# Side-chain chemistry at the interface of a nanobody and a glutaredoxin domain

The target is a glutaredoxin domain-containing protein, or possibly one domain of it: MEVNVYSIPTCAWCEKLKTWMKKKKISFIEHDLTESDSARDEMIEKSHQMATPVTIVKFFEEKEEDGEIIKTLVKENVVVGFEEKKLEAALKEE

The binder is a nanobody (VHH), which starts as: EVQLVESGGGLVQAGGSLRLSCVASGIPISDLFLAWYRQPPGNERDWVATITSDKPYYADSVKGRFTVSRDNAKNTLYLQMNSLEPEDTATYYCWDMLHGIWGQGTLVTVSS

The site has a helical part and a loop part. The helical part of the target presents the acidic D37, D41 and E45, together with R40 and the hydrophobic M43 and I44. Its loops contribute I8 and T10, L33 and T34, and the stretch from H48 to T52, which includes M50.

In the starting design, binder residues F33, A35, W47, T50, W95 and M97 surround target M50, and the binder's Y37 hydrogen-bonds to that methionine's backbone. CDR2 faces the helical part, while CDR3 reaches toward target T34. Numbering is sequential along each chain and follows no antibody scheme.

All structures and changes in binding here come from computation, not measurement. Each mutant is made from the running best, which at first is the starting design.

## CDR3 and the target's loops

Together, M97F and L98H render the binder less potent in the prediction, and neither is kept. The ring of binder F97 retains target M50, A51 and T52, and exchanges M43 for I8 and L33. Binder H98 stays against target T34 and adds a hydrogen bond to R40. Elsewhere, packing is lost between binder F33 and target M43, binder T50 and target I44, and binder T52 and target D41. The new contacts may come at the cost of the fit against the helix, though this mutant cannot say which substitution is responsible.

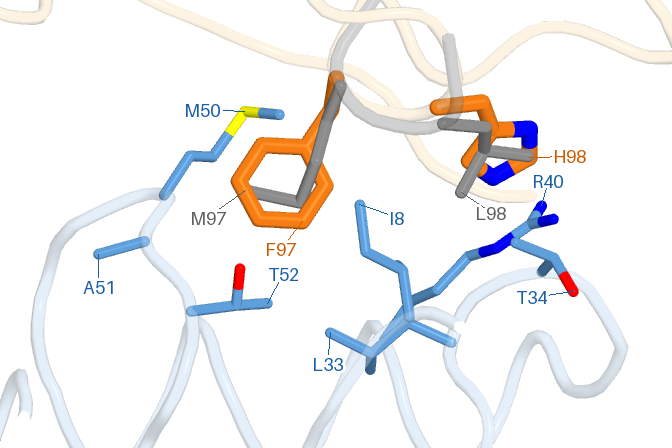
M97F and L98H near target I8, L33, T34, R40 and M50, with old side chains in gray, new ones in orange and target residues in blue. These views use one predicted model apiece and draw its polar contacts as dashes; the description keeps to bonds found in a majority of the models.

The L98T mutant, built from the running best, is predicted to be neither stronger nor weaker, so leucine stays. Threonine rests on target T34 just as leucine does, although binder T52 loses its packing against target D41. Apparently a small, partly polar side chain can supply this modest contact about as well.

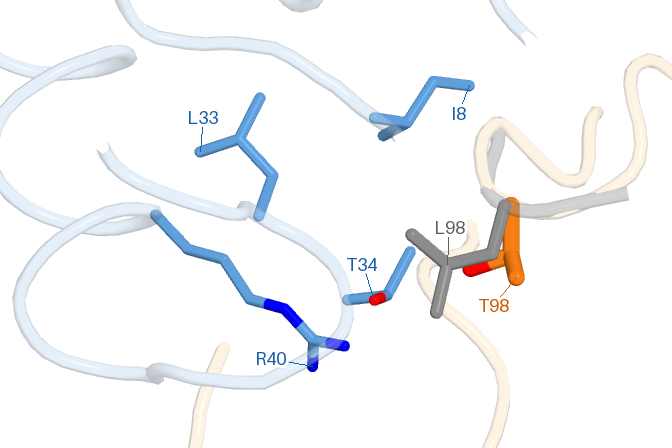
L98T with target I8, L33, T34 and R40.

## CDR2, CDR3 and the acidic face

Predicted binding after K55H is about the same, and the running best is unchanged. The binder's lysine forms a salt bridge with target E45, whereas histidine lies against target D41. Either that salt bridge is worth little, as is common for solvent-exposed ion pairs, or the new packing makes up for it.

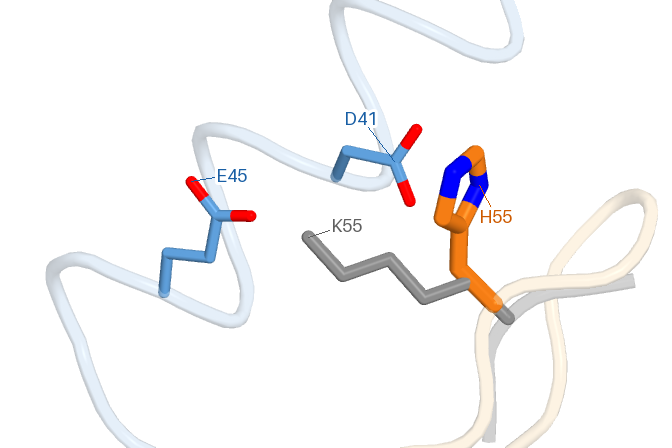
K55H with target D41 and E45.

Y57R is predicted to make the binder less potent and is dropped. The binder's tyrosine hydrogen-bonds to target D41 and E45 while lying across both of them and I44. Arginine might seem a natural partner for two carboxylates, but it cannot be placed reliably in the model. The likely cost is the loss of a rigid ring that combines packing with hydrogen bonding.

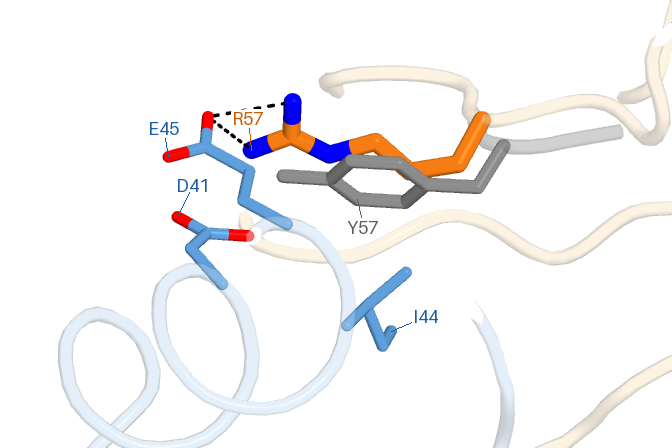
Y57R with target D41, I44 and E45.

Built from the running best, the T52N mutant is the stronger binder in the prediction and takes its place. Like the binder's threonine, asparagine leans on target R40 and hydrogen-bonds to D41, but it also reaches the backbone of target D37. Meanwhile, binder W47 shifts from target M50 to I44. The amide's slightly longer reach probably helps by adding a hydrogen bond without giving up the existing one.

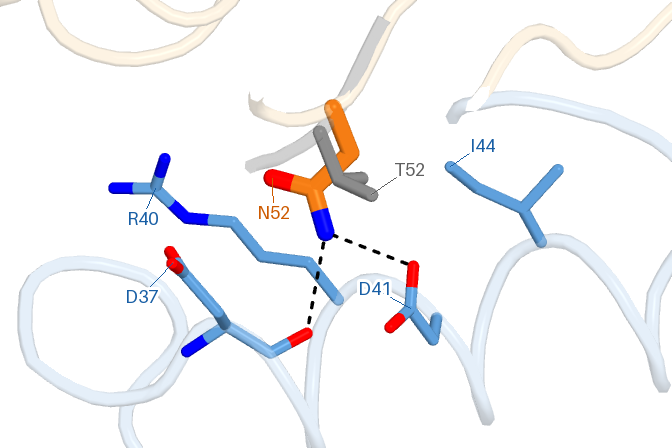
Binder T52N with target D37, R40, D41 and I44.

Binding after K55R and L98F together is computed to be stronger, and both join N52 in the running best. Binder R55 gives up the lysine's link to target E45, forming salt bridges with D37 and D41 and packing against D41. Binder F98 keeps target T34 and extends to I8 and L33, a hydrophobic patch well suited to an aromatic ring. Binder N52 also gains a further hydrogen bond to target D37. Both substitutions make chemical sense, and the credit cannot be divided between them.

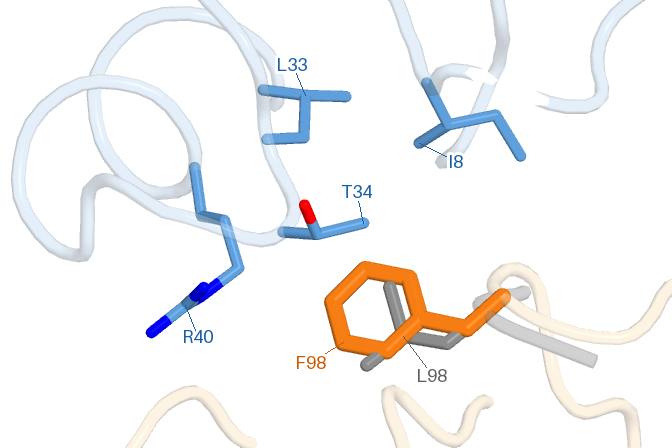
L98F with target I8, L33, T34 and R40.

## CDR1, CDR2 and the surface from target D37 to M50

D31R leaves the binder neither more nor less potent in the prediction and is not carried forward. Neither aspartate nor arginine makes a lasting contact with the target from this CDR1 position, which probably explains why even a charge reversal goes unnoticed.

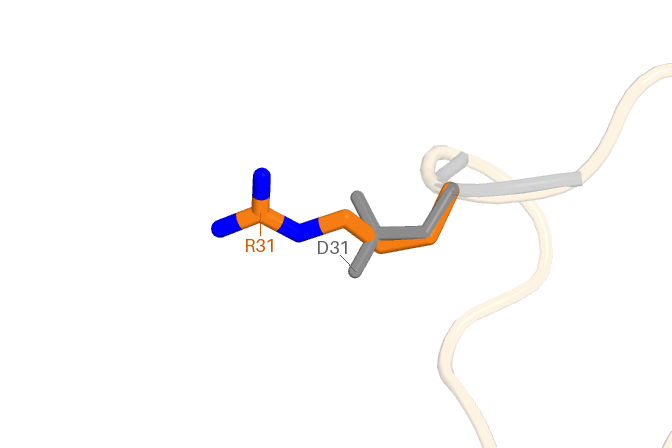
D31R, with no target residue near enough to be drawn.

The F33P mutant of the running best is predicted to be the weaker binder and is set aside. In CDR1, binder F33 spans target R40, M43, I44 and M50, and proline keeps only R40. Binder T50 also loses target I44, while binder M97 exchanges target M43 and A51 for L33. Removing the ring appears to hollow out the hydrophobic center, and proline may constrain the backbone as well.

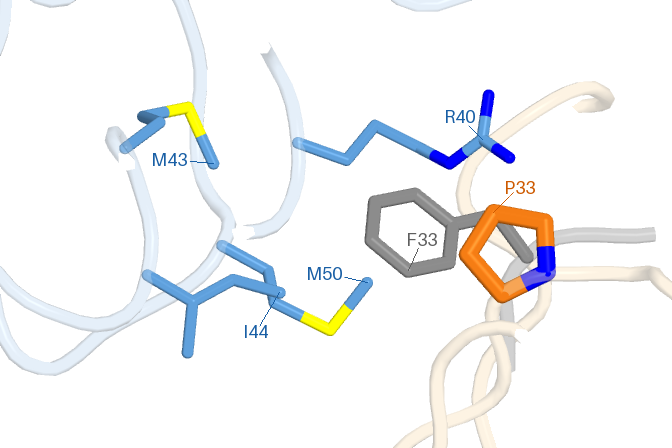
F33P with target R40, M43, I44 and M50.

After R55D, modelled binding is weaker, so arginine stays. The salt bridges to target D37 and D41 disappear, and a binder carboxylate now sits close to D41. Since exchanging lysine for the largely neutral histidine makes little difference here, the penalty plausibly reflects repulsion as well as the loss of arginine's particular contacts.

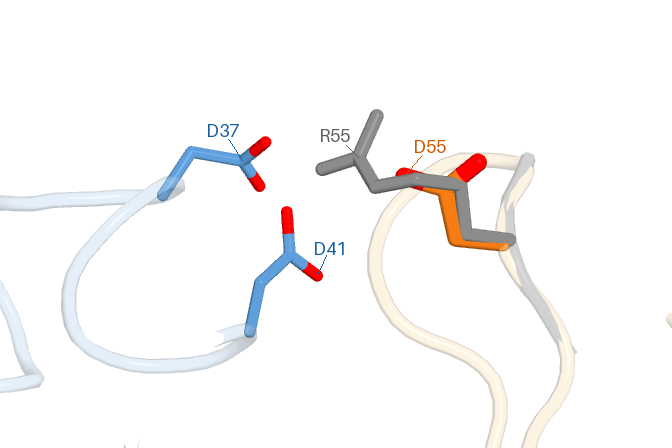
R55D with target D37 and D41.

T50L lowers the binder's predicted potency and is not kept. At this CDR2 position, leucine touches the same target residues as threonine, I44 and M50. However, the binder's framework residue W47 comes away from target I44, H48 and Q49. Although leucine is more hydrophobic, its extra bulk seems to disturb the neighboring packing.

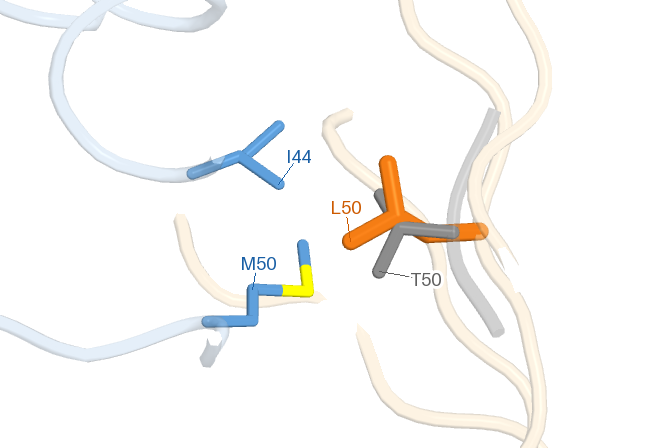
T50L with target I44 and M50.

Made from the running best, the A35F mutant is expected to bind more weakly, and alanine remains. Both side chains contact target M50 from CDR1, but with the ring present, binder F33 loses target M50 and binder W47 loses target I44 and H48. This looks like crowding, with alanine's methyl group leaving room that the larger side chain takes away.

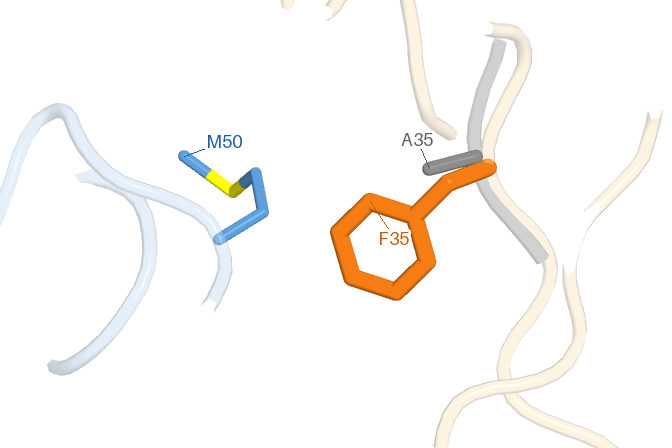
A35F with target M50.

## The loop and helix contacts of CDR3 and CDR2

Binding after M97F alone is predicted to be weaker, and the running best stands. Phenylalanine keeps all the methionine's target partners, M43, M50, A51 and T52, and adds L33. Yet binder F98 loses target I8, and binder T50 loses target I44, as it does in the double mutant with L98H. A rigid ring here probably interferes with the fit of other side chains.

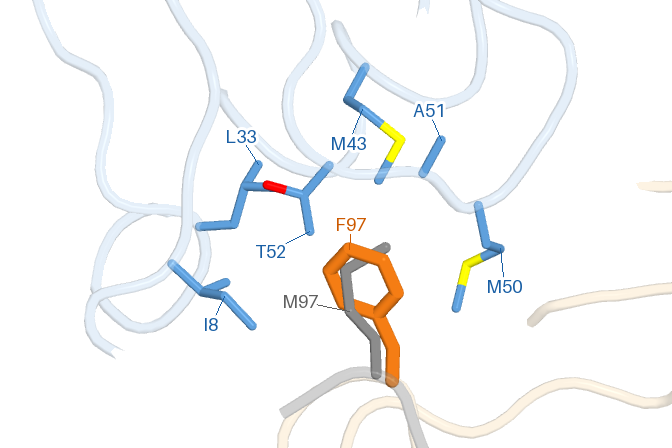
M97F with target I8, L33, M43, M50, A51 and T52.

Y57Q renders the binder far less potent in the prediction and is discarded. Glutamine still touches target I44, but the tyrosine's hydrogen bonds and packing with target D41 and E45 are gone. Binder N52 also loses a hydrogen bond to target D37. As with arginine, a flexible polar side chain seems a poor replacement for a hydroxyl held in place on a ring.

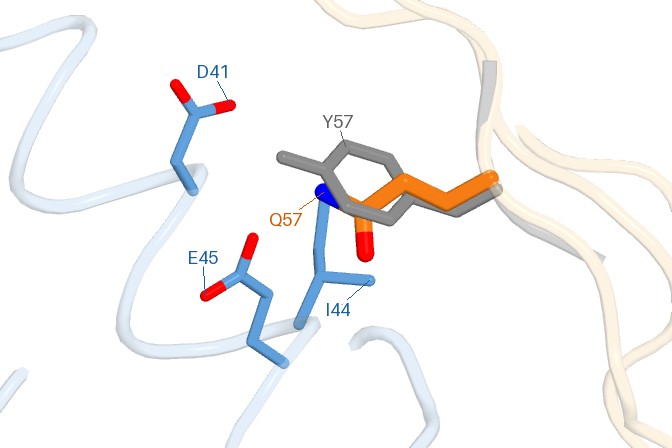
Y57Q with target D41, I44 and E45.

The F98N mutant, built from the running best, is computed to be the weaker binder and is not retained. Asparagine keeps target T34 but loses I8 and L33. Over in CDR2, binder N52 loses a hydrogen bond to target D37, and binder R55 loses its salt bridge to the same residue. Uncovering the hydrophobic patch may therefore loosen other parts of the interface too.

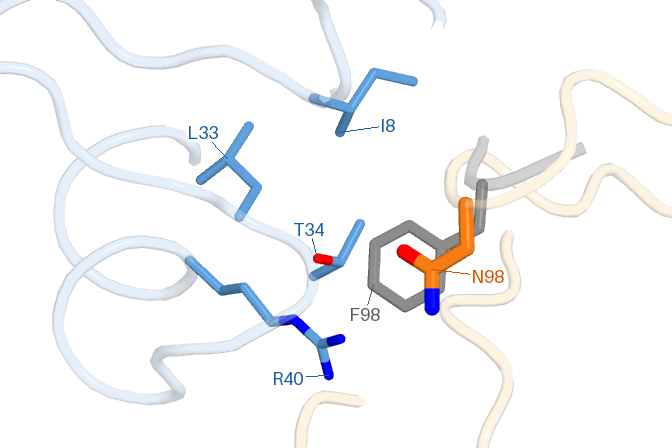
F98N with target I8, L33, T34 and R40.

Predicted binding after F98A is weaker, so phenylalanine stays. Where the ring covers target I8, L33 and T34, alanine only grazes I8 and T10. With no losses elsewhere, this is more direct evidence that the ring's own packing contributes.

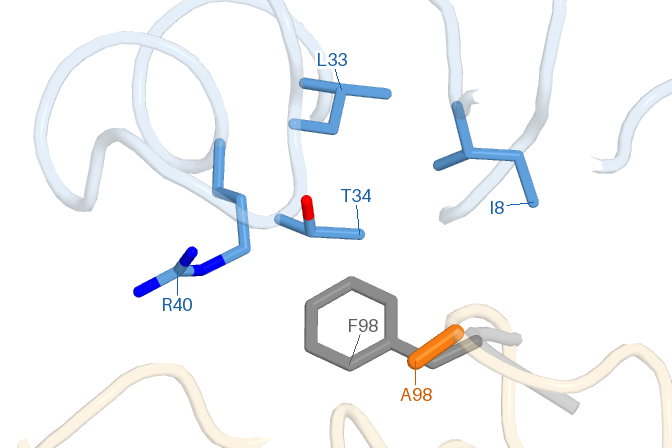
F98A with target I8, L33, T34 and R40.

N52R is predicted to leave the binder much less potent and is dropped. In the running best, binder N52 hydrogen-bonds to target D37, R40 and D41 and rests against R40. The model gives arginine no dependable position, so its contacts cannot explain the result. Given that threonine and asparagine both fit, it may simply be too long, despite the acidic residues nearby.

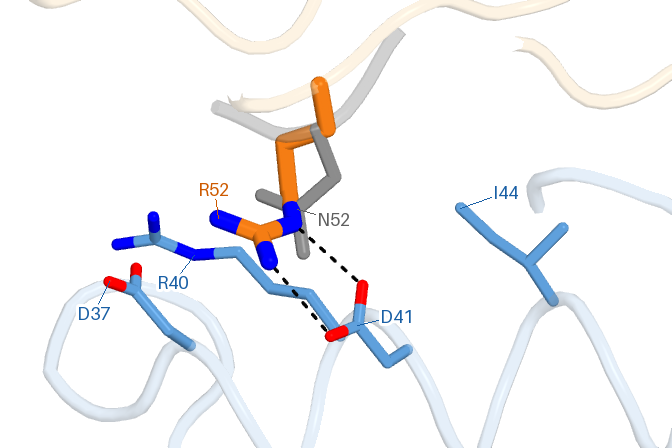
N52R with target D37, R40, D41 and I44.

The mutant carrying Y57M and F98H on the running best is a far weaker binder in the prediction, and neither substitution is kept. Binder M57 retains only target I44, losing D41 and E45. Binder H98 touches target T34 and hydrogen-bonds to its backbone, but leaves I8 and L33. Binder M97 gains target L33, while binder F33 loses target M43 and I44 and binder W47 loses target H48. The two effects cannot be separated, although each echoes a loss seen in single mutants at that position.

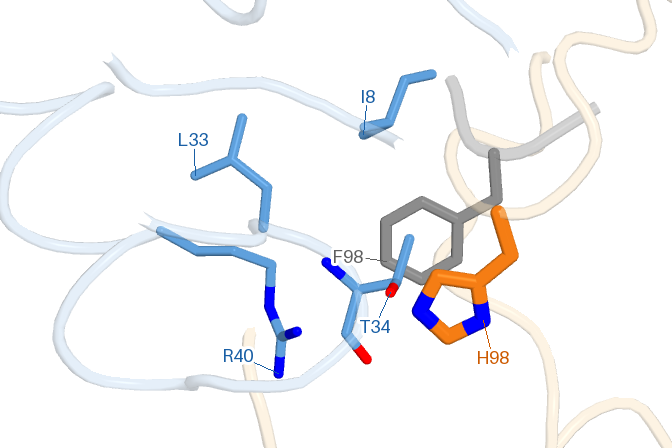
F98H with target I8, L33, T34 and R40.

Binding after M97L is predicted to be stronger, and this mutant becomes the running best. Leucine keeps target M50, A51 and T52 but lets go of M43. Binder Y37 gains a hydrogen bond to target Q49 and packing against M50, and binder W95 trades its packing on target M50 for a hydrogen bond to that residue's backbone. Leucine itself adds no partner, so the benefit is probably indirect, with a shorter side chain letting the target loop settle against the binder.

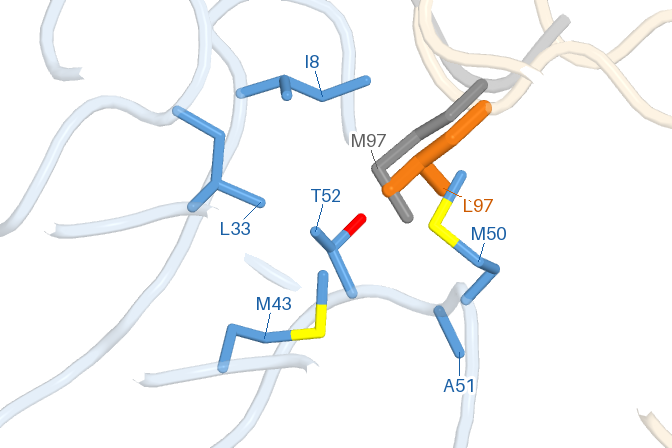
M97L with target I8, L33, M43, M50, A51 and T52.

## The whole interface

The best design overall carries T52N, K55R, M97L and L98F. It is predicted to bind far more strongly than the starting design, and its interface is modelled with confidence.

Its sequence is: EVQLVESGGGLVQAGGSLRLSCVASGIPISDLFLAWYRQPPGNERDWVATINSDRPYYADSVKGRFTVSRDNAKNTLYLQMNSLEPEDTATYYCWDLFHGIWGQGTLVTVSS

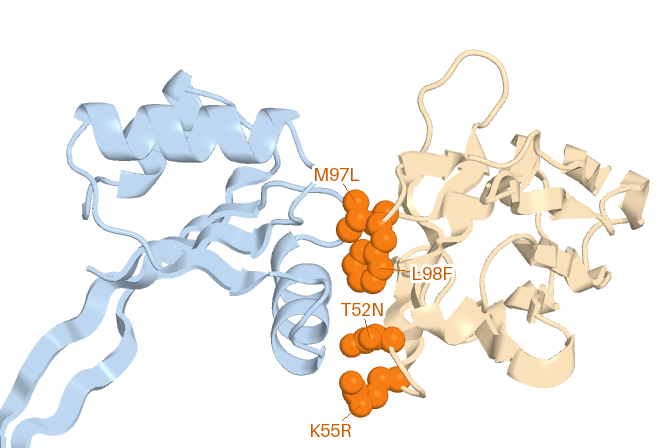
The final complex, with the target in pale blue, the binder in pale orange and the side chains that differ from the start as orange spheres.

Around target M43, I44 and M50, the predictions favor a largely hydrophobic surface with closely matched side-chain sizes. On the binder, that means an aromatic F33, small residues at A35 and T50, and leucine in preference to methionine or phenylalanine at 97. Binder W47 packs alongside, while Y37 and W95 hydrogen-bond to the backbone of target M50.

Along target D37, D41 and E45, they favor polar groups with the appropriate reach. The binder's compact N52 and its neighbor S53 supply hydrogen bonds, R55 pairs with the carboxylates, and Y57 provides both a ring and a hydroxyl. Over target I8, L33 and T34, they favor a large hydrophobic ring, the binder's F98.

The predictions argue against extra bulk at binder positions 35, 50 and 97, proline at 33, a negative charge at 55, and trading away the rings at 57 and 98. They also disfavor arginine at 52 or 57, so even on this acidic face a positive charge appears useful only where the side chain fits.